The site addressed here, on a small ubiquitin-related modifier (SUMO) from Ecdysozoa, mixes exposed strand backbone and nonpolar side chains with many charged groups. A binder must cover that surface while compensating any polar group that it withdraws from water. All structures and binding outcomes below are computational predictions, not measurements.

Target sequence: MSESKDETEYIKLKVVGQDSNEIHFRVKMSTQMGKLKKSYSERVGVPLSSLRFLFDGRRINDDETPKALEMEQDDVIEVYQEQSGGNEDSSSSPLPLEAIRRWDL

Starting binder, an 86-residue minibinder: PPENVAELVAYRNPDGSITYSLIDGRRLAESPRVKALLERFAEGNGILLYDRNGHPFALVALDATREEVEALGEEIVAAYREELAQ

Here is the predicted structure of the unmutated complex.
Amino acid sequence: MSESKDETEYIKLKVVGQDSNEIHFRVKMSTQMGKLKKSYSERVGVPLSSLRFLFDGRRINDDETPKALEMEQDDVIEVYQEQSGGNEDSSSSPLPLEAIRRWDL
Amino acid sequence: PPENVAELVAYRNPDGSITYSLIDGRRLAESPRVKALLERFAEGNGILLYDRNGHPFALVALDATREEVEALGEEIVAAYREELAQ
């Protein structure tokens, strides 16, 4: 059997913001957390630079993975406003969401 | 029932790349077949986002082309319509 070790398991992580905003992310154990952070920023419409992501009280770096952080199913990531990130215009960070195709049922 | 909608949306990233997302899958994702299609596509192609009740509502396609995400939208809608016709 050729090694399919890169066929990494998926876990679901709970990303909880300050306003009861709770979004769950299904990611591979090898997914770089920077991609999760970027996806969150895009979804909530807040500049990534204005956000701080914590796991177990420690800041999550972009190049870390759930595997390296020893995350497990349903683990919680807390999101806080970055104090030093002074945000004058939050509309300038995430690109606008543009609907380019629609399917009706 | 009222229109239930899947949308392909585009984000232009600061580095010039474009991220495509398929959004408003909550009603569609009540179908186990649609949920499975979303989860299969997300393998290697993106991140699937769920609400607090465990229903997927968005797929963020990180390494997929517009055409691939569009084809997924077609497949999801077809699967959902097939289930409604039962």

In the starting model, the binder's first strand pairs with target residues Glu98 to Trp103, near the C-terminus. Its third strand pairs with target His24 and Arg26, beside the target helix that bears Lys35 to Arg43. Each design adds one mutation to the best sequence so far, called the incumbent.

## Design 1: L49H

In silico, the L49H variant's affinity falls far below the incumbent's. Binder Leu49, on the third strand, packs against target Ile23, Phe25 and Arg43. With histidine there, no reliable bound arrangement emerges, so new contacts cannot be assigned. A rigid, polar ring is probably ill suited to this largely nonpolar groove.

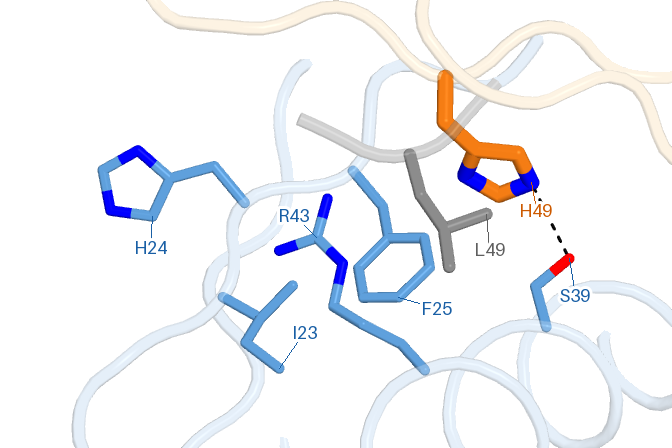
L49H near target Ile23, Phe25 and Arg43, with the old side chain in gray, the new one in orange and target residues in blue. Only one of the repeated predictions is pictured each time, with dashes for its possible hydrogen bonds; a bond that most other predictions lack is treated as absent in the text.

## Design 2: A42E

With the incumbent as the baseline, A42E lowers predicted affinity. Binder Ala42, in the first helix, only grazes target Tyr10, whereas glutamate forms a salt bridge with target Arg26. However, backbone hydrogen bonds from binder Gly44 to target Tyr10 and from binder Leu48 to target Arg26 disappear, as does binder Ile47's packing on target Val27. The ion pair apparently fails to repay the disturbed strand pairing.

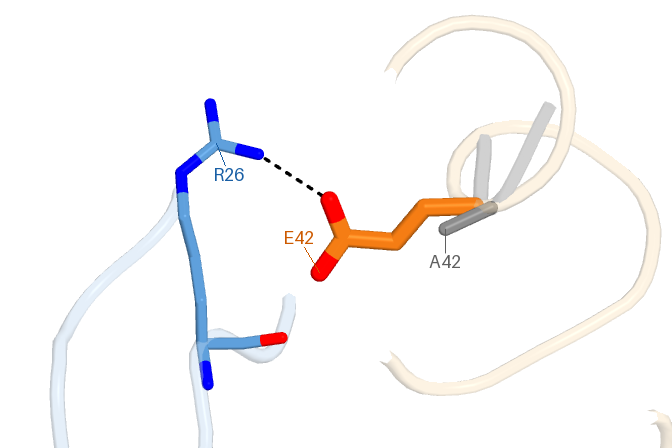
A42E shown with target Arg26.

## Design 3: A6L

Relative to the incumbent, A6L makes the protein a better predicted binder. Both alanine and leucine at this first-strand position hydrogen-bond to the backbone of target Trp103 and pack against that residue. The partners are unchanged, so the gain may come from leucine covering more of the indole ring. The A6L variant becomes the incumbent.

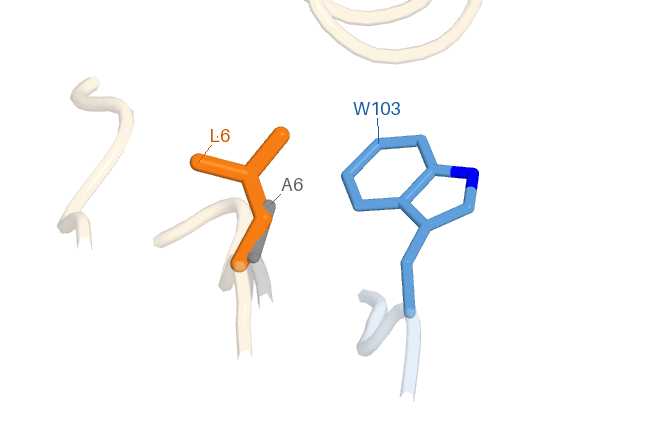
A6L shown with target Trp103.

## Design 4: L8Y

With L8Y, modelled binding weakens sharply. Binder Leu8, in the first strand, makes backbone hydrogen bonds with target Ile100 and Arg101 and packs against these residues and Trp103. Tyrosine gives up all of this and lies against target Arg43 in an altered pose, where binder Tyr20 also leaves target Ile100. The ring is plausibly too bulky for the original arrangement.

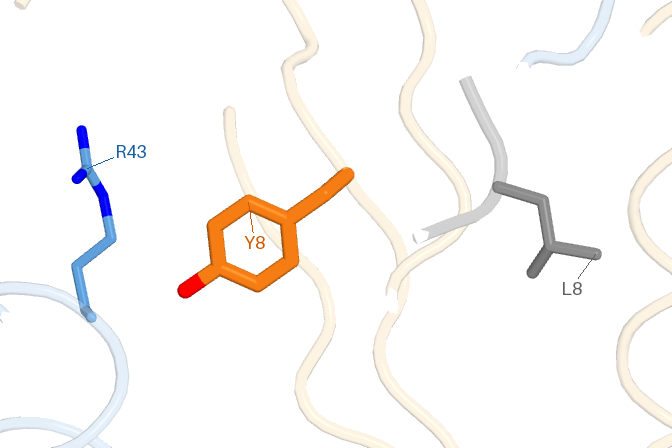
L8Y shown with target Arg43, with the old binder superposed on the new pose.

## Design 5: L49D

For L49D, the computed consequence is a large loss of binding. As with histidine, no dependable pose replaces the one in which binder Leu49 contacts target Ile23, Phe25 and Arg43. Although that arginine could in principle pair with aspartate, a short carboxylate would be costly to bury beside the nonpolar residues.

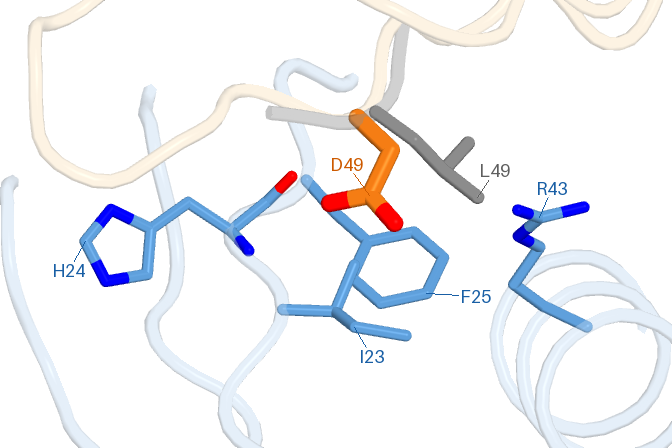
L49D superposed on the earlier design's pose, near target Ile23, Phe25 and Arg43.

## Design 6: L62W

The L62W variant's predicted affinity is on par with the incumbent's. Binder residue 62 lies in a loop and packs against target Lys35 as either leucine or tryptophan. Nearby, binder Val60 gains contact with target Ser39 while binder Ile47 loses contact with Lys35. The larger ring brings no net benefit, and Leu62 stays.

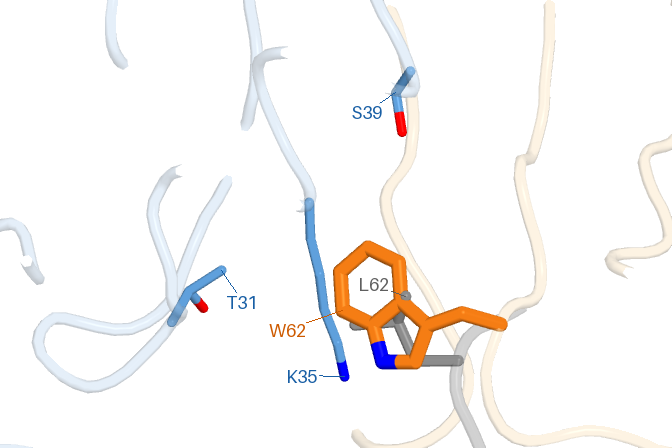
L62W shown with target Thr31, Lys35 and Ser39.

## Design 7: E74N

Against the incumbent, E74N keeps computed affinity at baseline. Binder Glu74, in the second helix, forms a salt bridge with target Arg101 and packs against target Trp103. Asparagine hydrogen-bonds to the same residues, which suggests that a neutral polar group can stand in for the charge. Glu74 is retained.

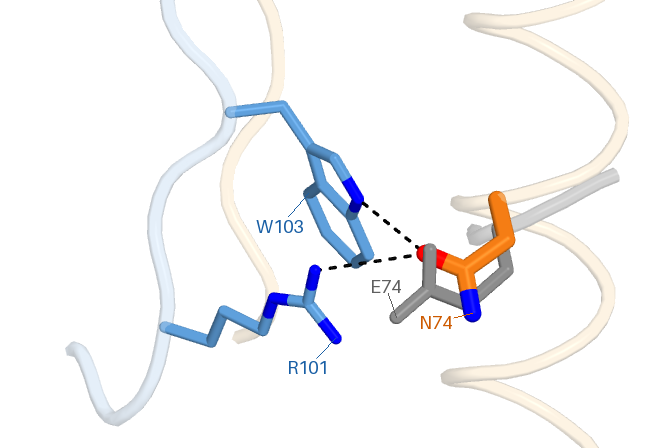
E74N shown with target Arg101 and Trp103.

## Design 8: L62Y

L62Y yields a binder predicted to be equivalent to the incumbent. Tyrosine rests against target Lys35, as leucine and tryptophan do. This loop position seems to need no particular shape to meet the flexible lysine side chain, and the mutation is not kept.

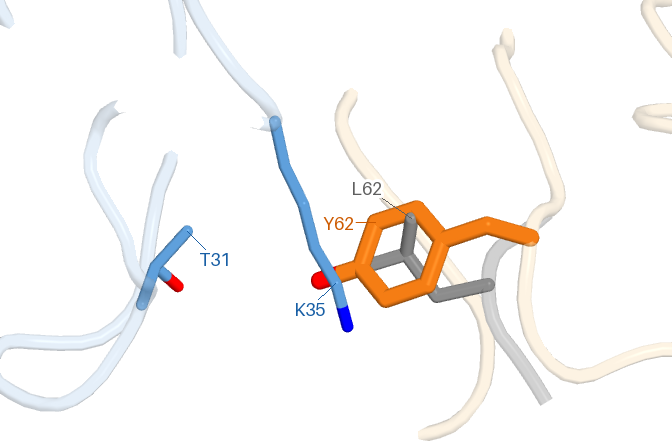
L62Y shown with target Thr31 and Lys35.

## Design 9: L8E

With L8E, predicted binding holds steady. Glutamate preserves binder Leu8's backbone hydrogen bonds to target Ile100 and Arg101, along with its packing on those residues and Trp103, although binder Glu70 loses contact with Trp103. Set beside L8Y, this suggests that fitting the paired strands matters more here than hydrophobicity. Leu8 remains in the incumbent.

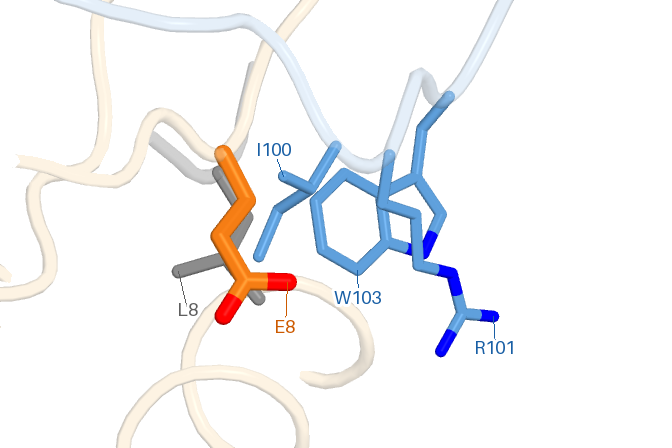
L8E shown with target Ile100, Arg101 and Trp103.

## Design 10: Y11R

The modelled effect of Y11R is that binding improves. In the incumbent, binder Tyr11 on the first strand packs against target Glu42 and Pro96. Arginine forms a salt bridge with Glu42, hydrogen-bonds to the backbone of target Glu42 and Leu95, and packs against target Gly45 and Leu97.

The long, cationic side chain appears to suit this acidic spot, outweighing losses that include binder Asn13's hydrogen bond to target Lys38. The A6L/Y11R variant becomes the incumbent.

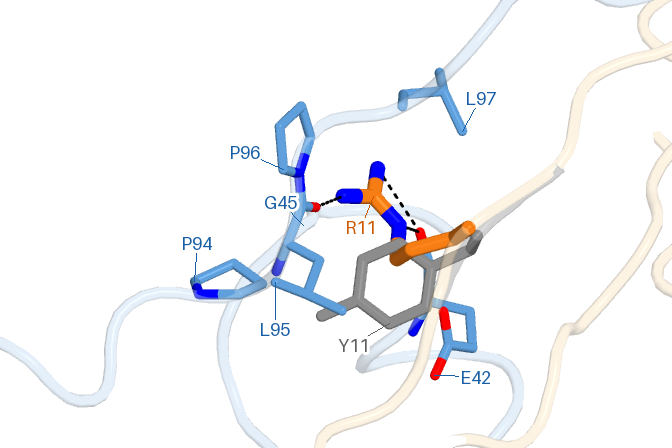
Y11R near target Glu42, Gly45, Leu95 and Leu97, with the old binder superposed on the new pose.

## Design 11: Y80W

In silico, the Y80W variant's affinity matches the incumbent's. Binder Tyr80, in the second helix, packs against the target's terminal Leu105, whereas tryptophan makes only glancing contact. That packing probably contributes little, and Tyr80 stays.

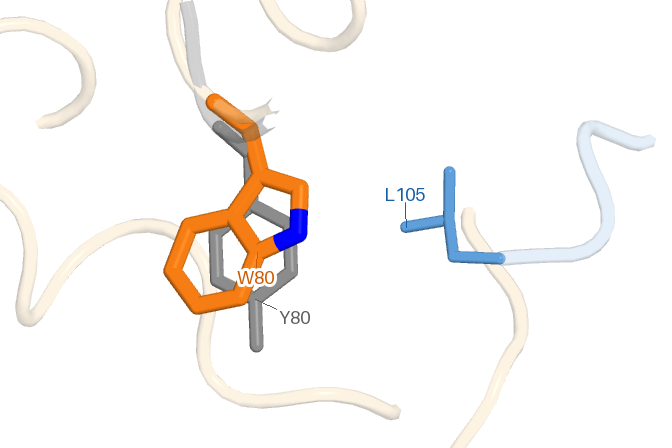
Y80W shown with target Leu105.

## Design 12: D63Y

With the incumbent as the reference, D63Y leaves predicted affinity level. Binder Asp63, in a loop, forms a salt bridge with target Lys35 at this stage. Tyrosine substitutes a hydrogen bond and packing against the same lysine. The exchange appears to be an even one, and it is not carried forward.

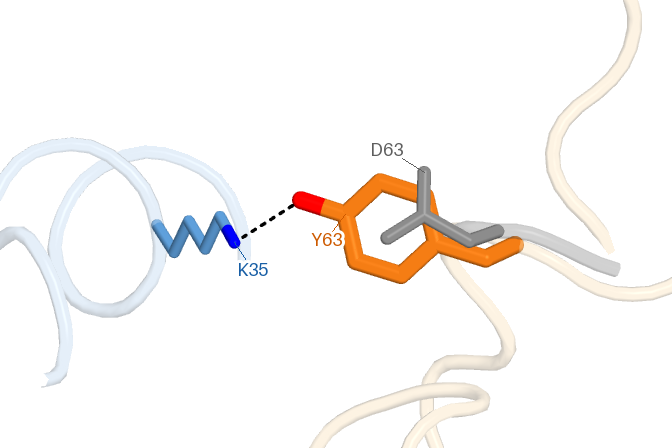
D63Y shown with target Lys35.

## Design 13: L49M

Relative to the incumbent, L49M gives a stronger binder in the model. Methionine keeps binder Leu49's contacts with target Ile23, Phe25 and Arg43 and also reaches target Ser39. Unlike histidine and aspartate it is nonpolar, and its longer, unbranched chain may fill the groove better than leucine does.

Elsewhere, binder Val9 gains packing on target Ala99, while binder Arg11 loses its hydrogen bonds to the target backbone and approaches the like-charged target Lys38. The A6L/Y11R/L49M variant becomes the incumbent.

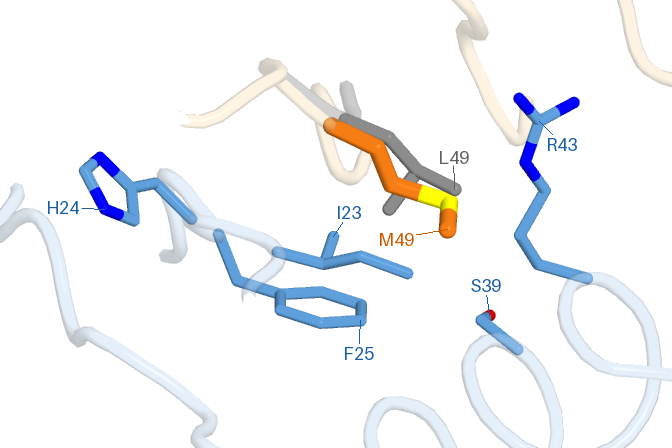
L49M shown with target Ile23, Phe25, Ser39 and Arg43.

## Design 14: R26A

With R26A, computed binding is essentially unchanged. The binder's own Arg26 sits in a loop and has no consistent contact with the target. Alanine packs against target Leu105, while binder Val9 loses contact with target Ala99. These small shifts give no net advantage, and the arginine is retained.

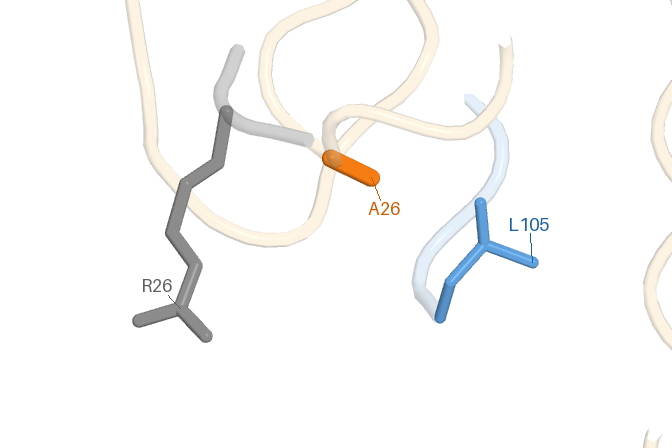
Binder mutation R26A shown with target Leu105.

## Design 15: L48Y

For L48Y, the prediction is that binding worsens greatly. Binder residue 48, on the third strand, hydrogen-bonds to the backbone of target Arg26 as either leucine or tyrosine. Binder Glu43's salt bridge with that arginine and binder Val9's contact with target Ala99 are lost, but both also lapse in other designs without penalty. The contacts therefore do not explain the decline.

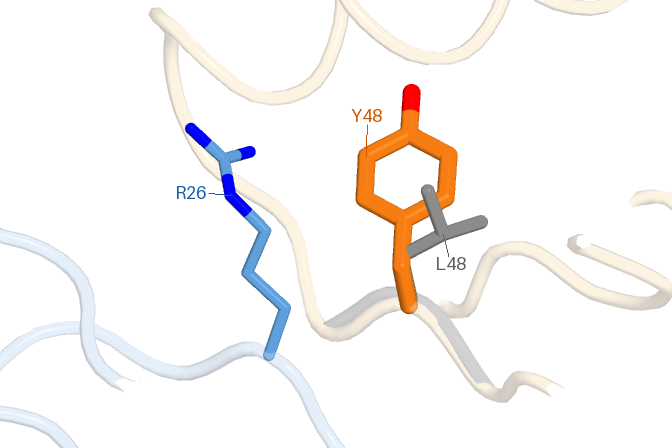
L48Y shown with target Arg26.

## Design 16: L8P

The L8P variant's modelled affinity declines steeply from the incumbent's. Proline lacks the amide hydrogen needed for normal strand pairing, and binder Leu8's backbone bonds to target Ile100 and Arg101 are lost. Pro8 instead takes binder Leu6's place at target Trp103, and Leu6 moves to target Leu105.

The strand appears to slip out of register. New salt bridges from binder Glu7 to target Arg102 and from binder Asp15 to target Lys38 do not make up the loss.

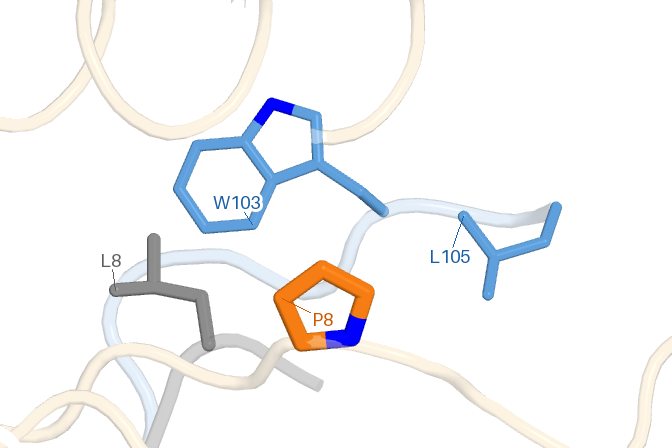
L8P shown with target Trp103 and Leu105, with the old binder superposed on the new pose.

## Design 17: D63G

Compared with the incumbent, D63G keeps expected affinity at baseline. Binder Asp63 no longer has a persistent target contact in this background, and glycine has none either. Together with D63Y, this suggests that the earlier salt bridge to target Lys35 is dispensable. Asp63 stays.

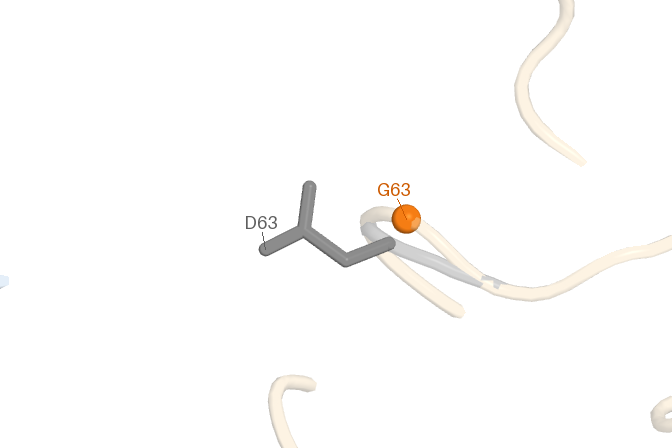
D63G, with no target residue close enough to be drawn.

## Design 18: E43L

E43L makes the protein an equivalent predicted binder. Binder Glu43, in the first helix, packs against target Tyr10, engages it through a backbone hydrogen bond, and forms a salt bridge with target Arg26. Leucine keeps the Tyr10 interactions and gives up the salt bridge, which therefore seems to add little. Glu43 is retained.

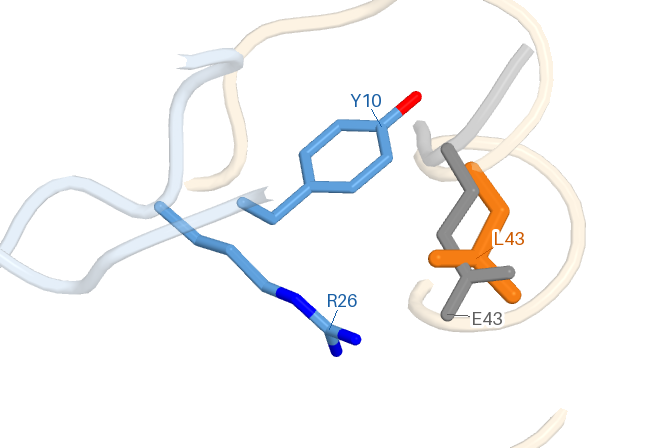
E43L shown with target Tyr10 and Arg26.

## Design 19: R11Y

With R11Y, predicted binding weakens. Restoring tyrosine at binder position 11 preserves packing on target Lys38, Glu42 and Leu97, removes the like-charge approach to Lys38, and lets binder Asn13 hydrogen-bond to that lysine again. It also removes the salt bridge with Glu42. Arginine is thus preferred with either leucine or methionine at binder position 49, and this ion pair is the likely reason.

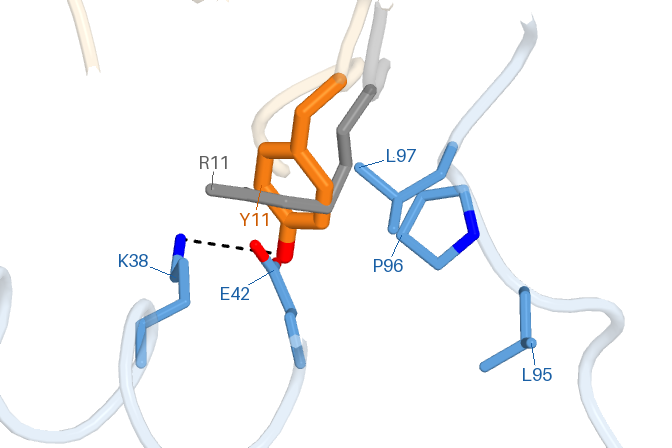
R11Y shown with target Lys38, Glu42 and Leu97.

## Final design and site requirements

The best design is A6L/Y11R/L49M. It is predicted to bind far better than the starting sequence, and its interface is modelled with confidence.

Final sequence: PPENVLELVARRNPDGSITYSLIDGRRLAESPRVKALLERFAEGNGILMYDRNGHPFALVALDATREEVEALGEEIVAAYREELAQ

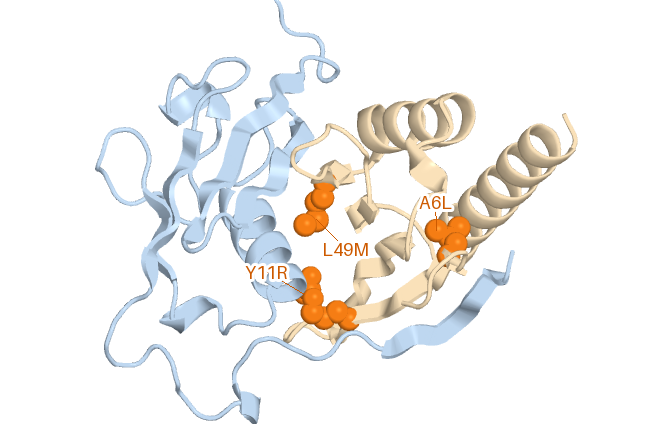
The final complex, with the target in pale blue, the binder in pale orange and the side chains that differ from the start as orange spheres.

The predictions favor a binder that preserves backbone pairing on both fronts: positions 4, 6, 8 and 10 along target Glu98 to Leu105, and positions 48 and 50 against target Arg26 and His24. On that framework, they favor leucine over alanine at position 6 against target Trp103, and arginine at position 11 opposite target Glu42. Position 49 calls for a flexible, nonpolar side chain, with methionine the best of those tried, in the groove formed by target Ile23, Phe25, Ser39 and Arg43. Position 8 accepts leucine or glutamate, both of which keep the strand in register.

Binder positions 26, 43, 62, 63, 74 and 80 tolerate the substitutions tried, and larger rings at 62 and 80 bring no predicted gain. The predictions disfavor histidine or aspartate at 49, tyrosine or proline at 8, tyrosine at 48 and glutamate at 42. A new salt bridge that comes at the expense of strand pairing is expected to be a poor trade.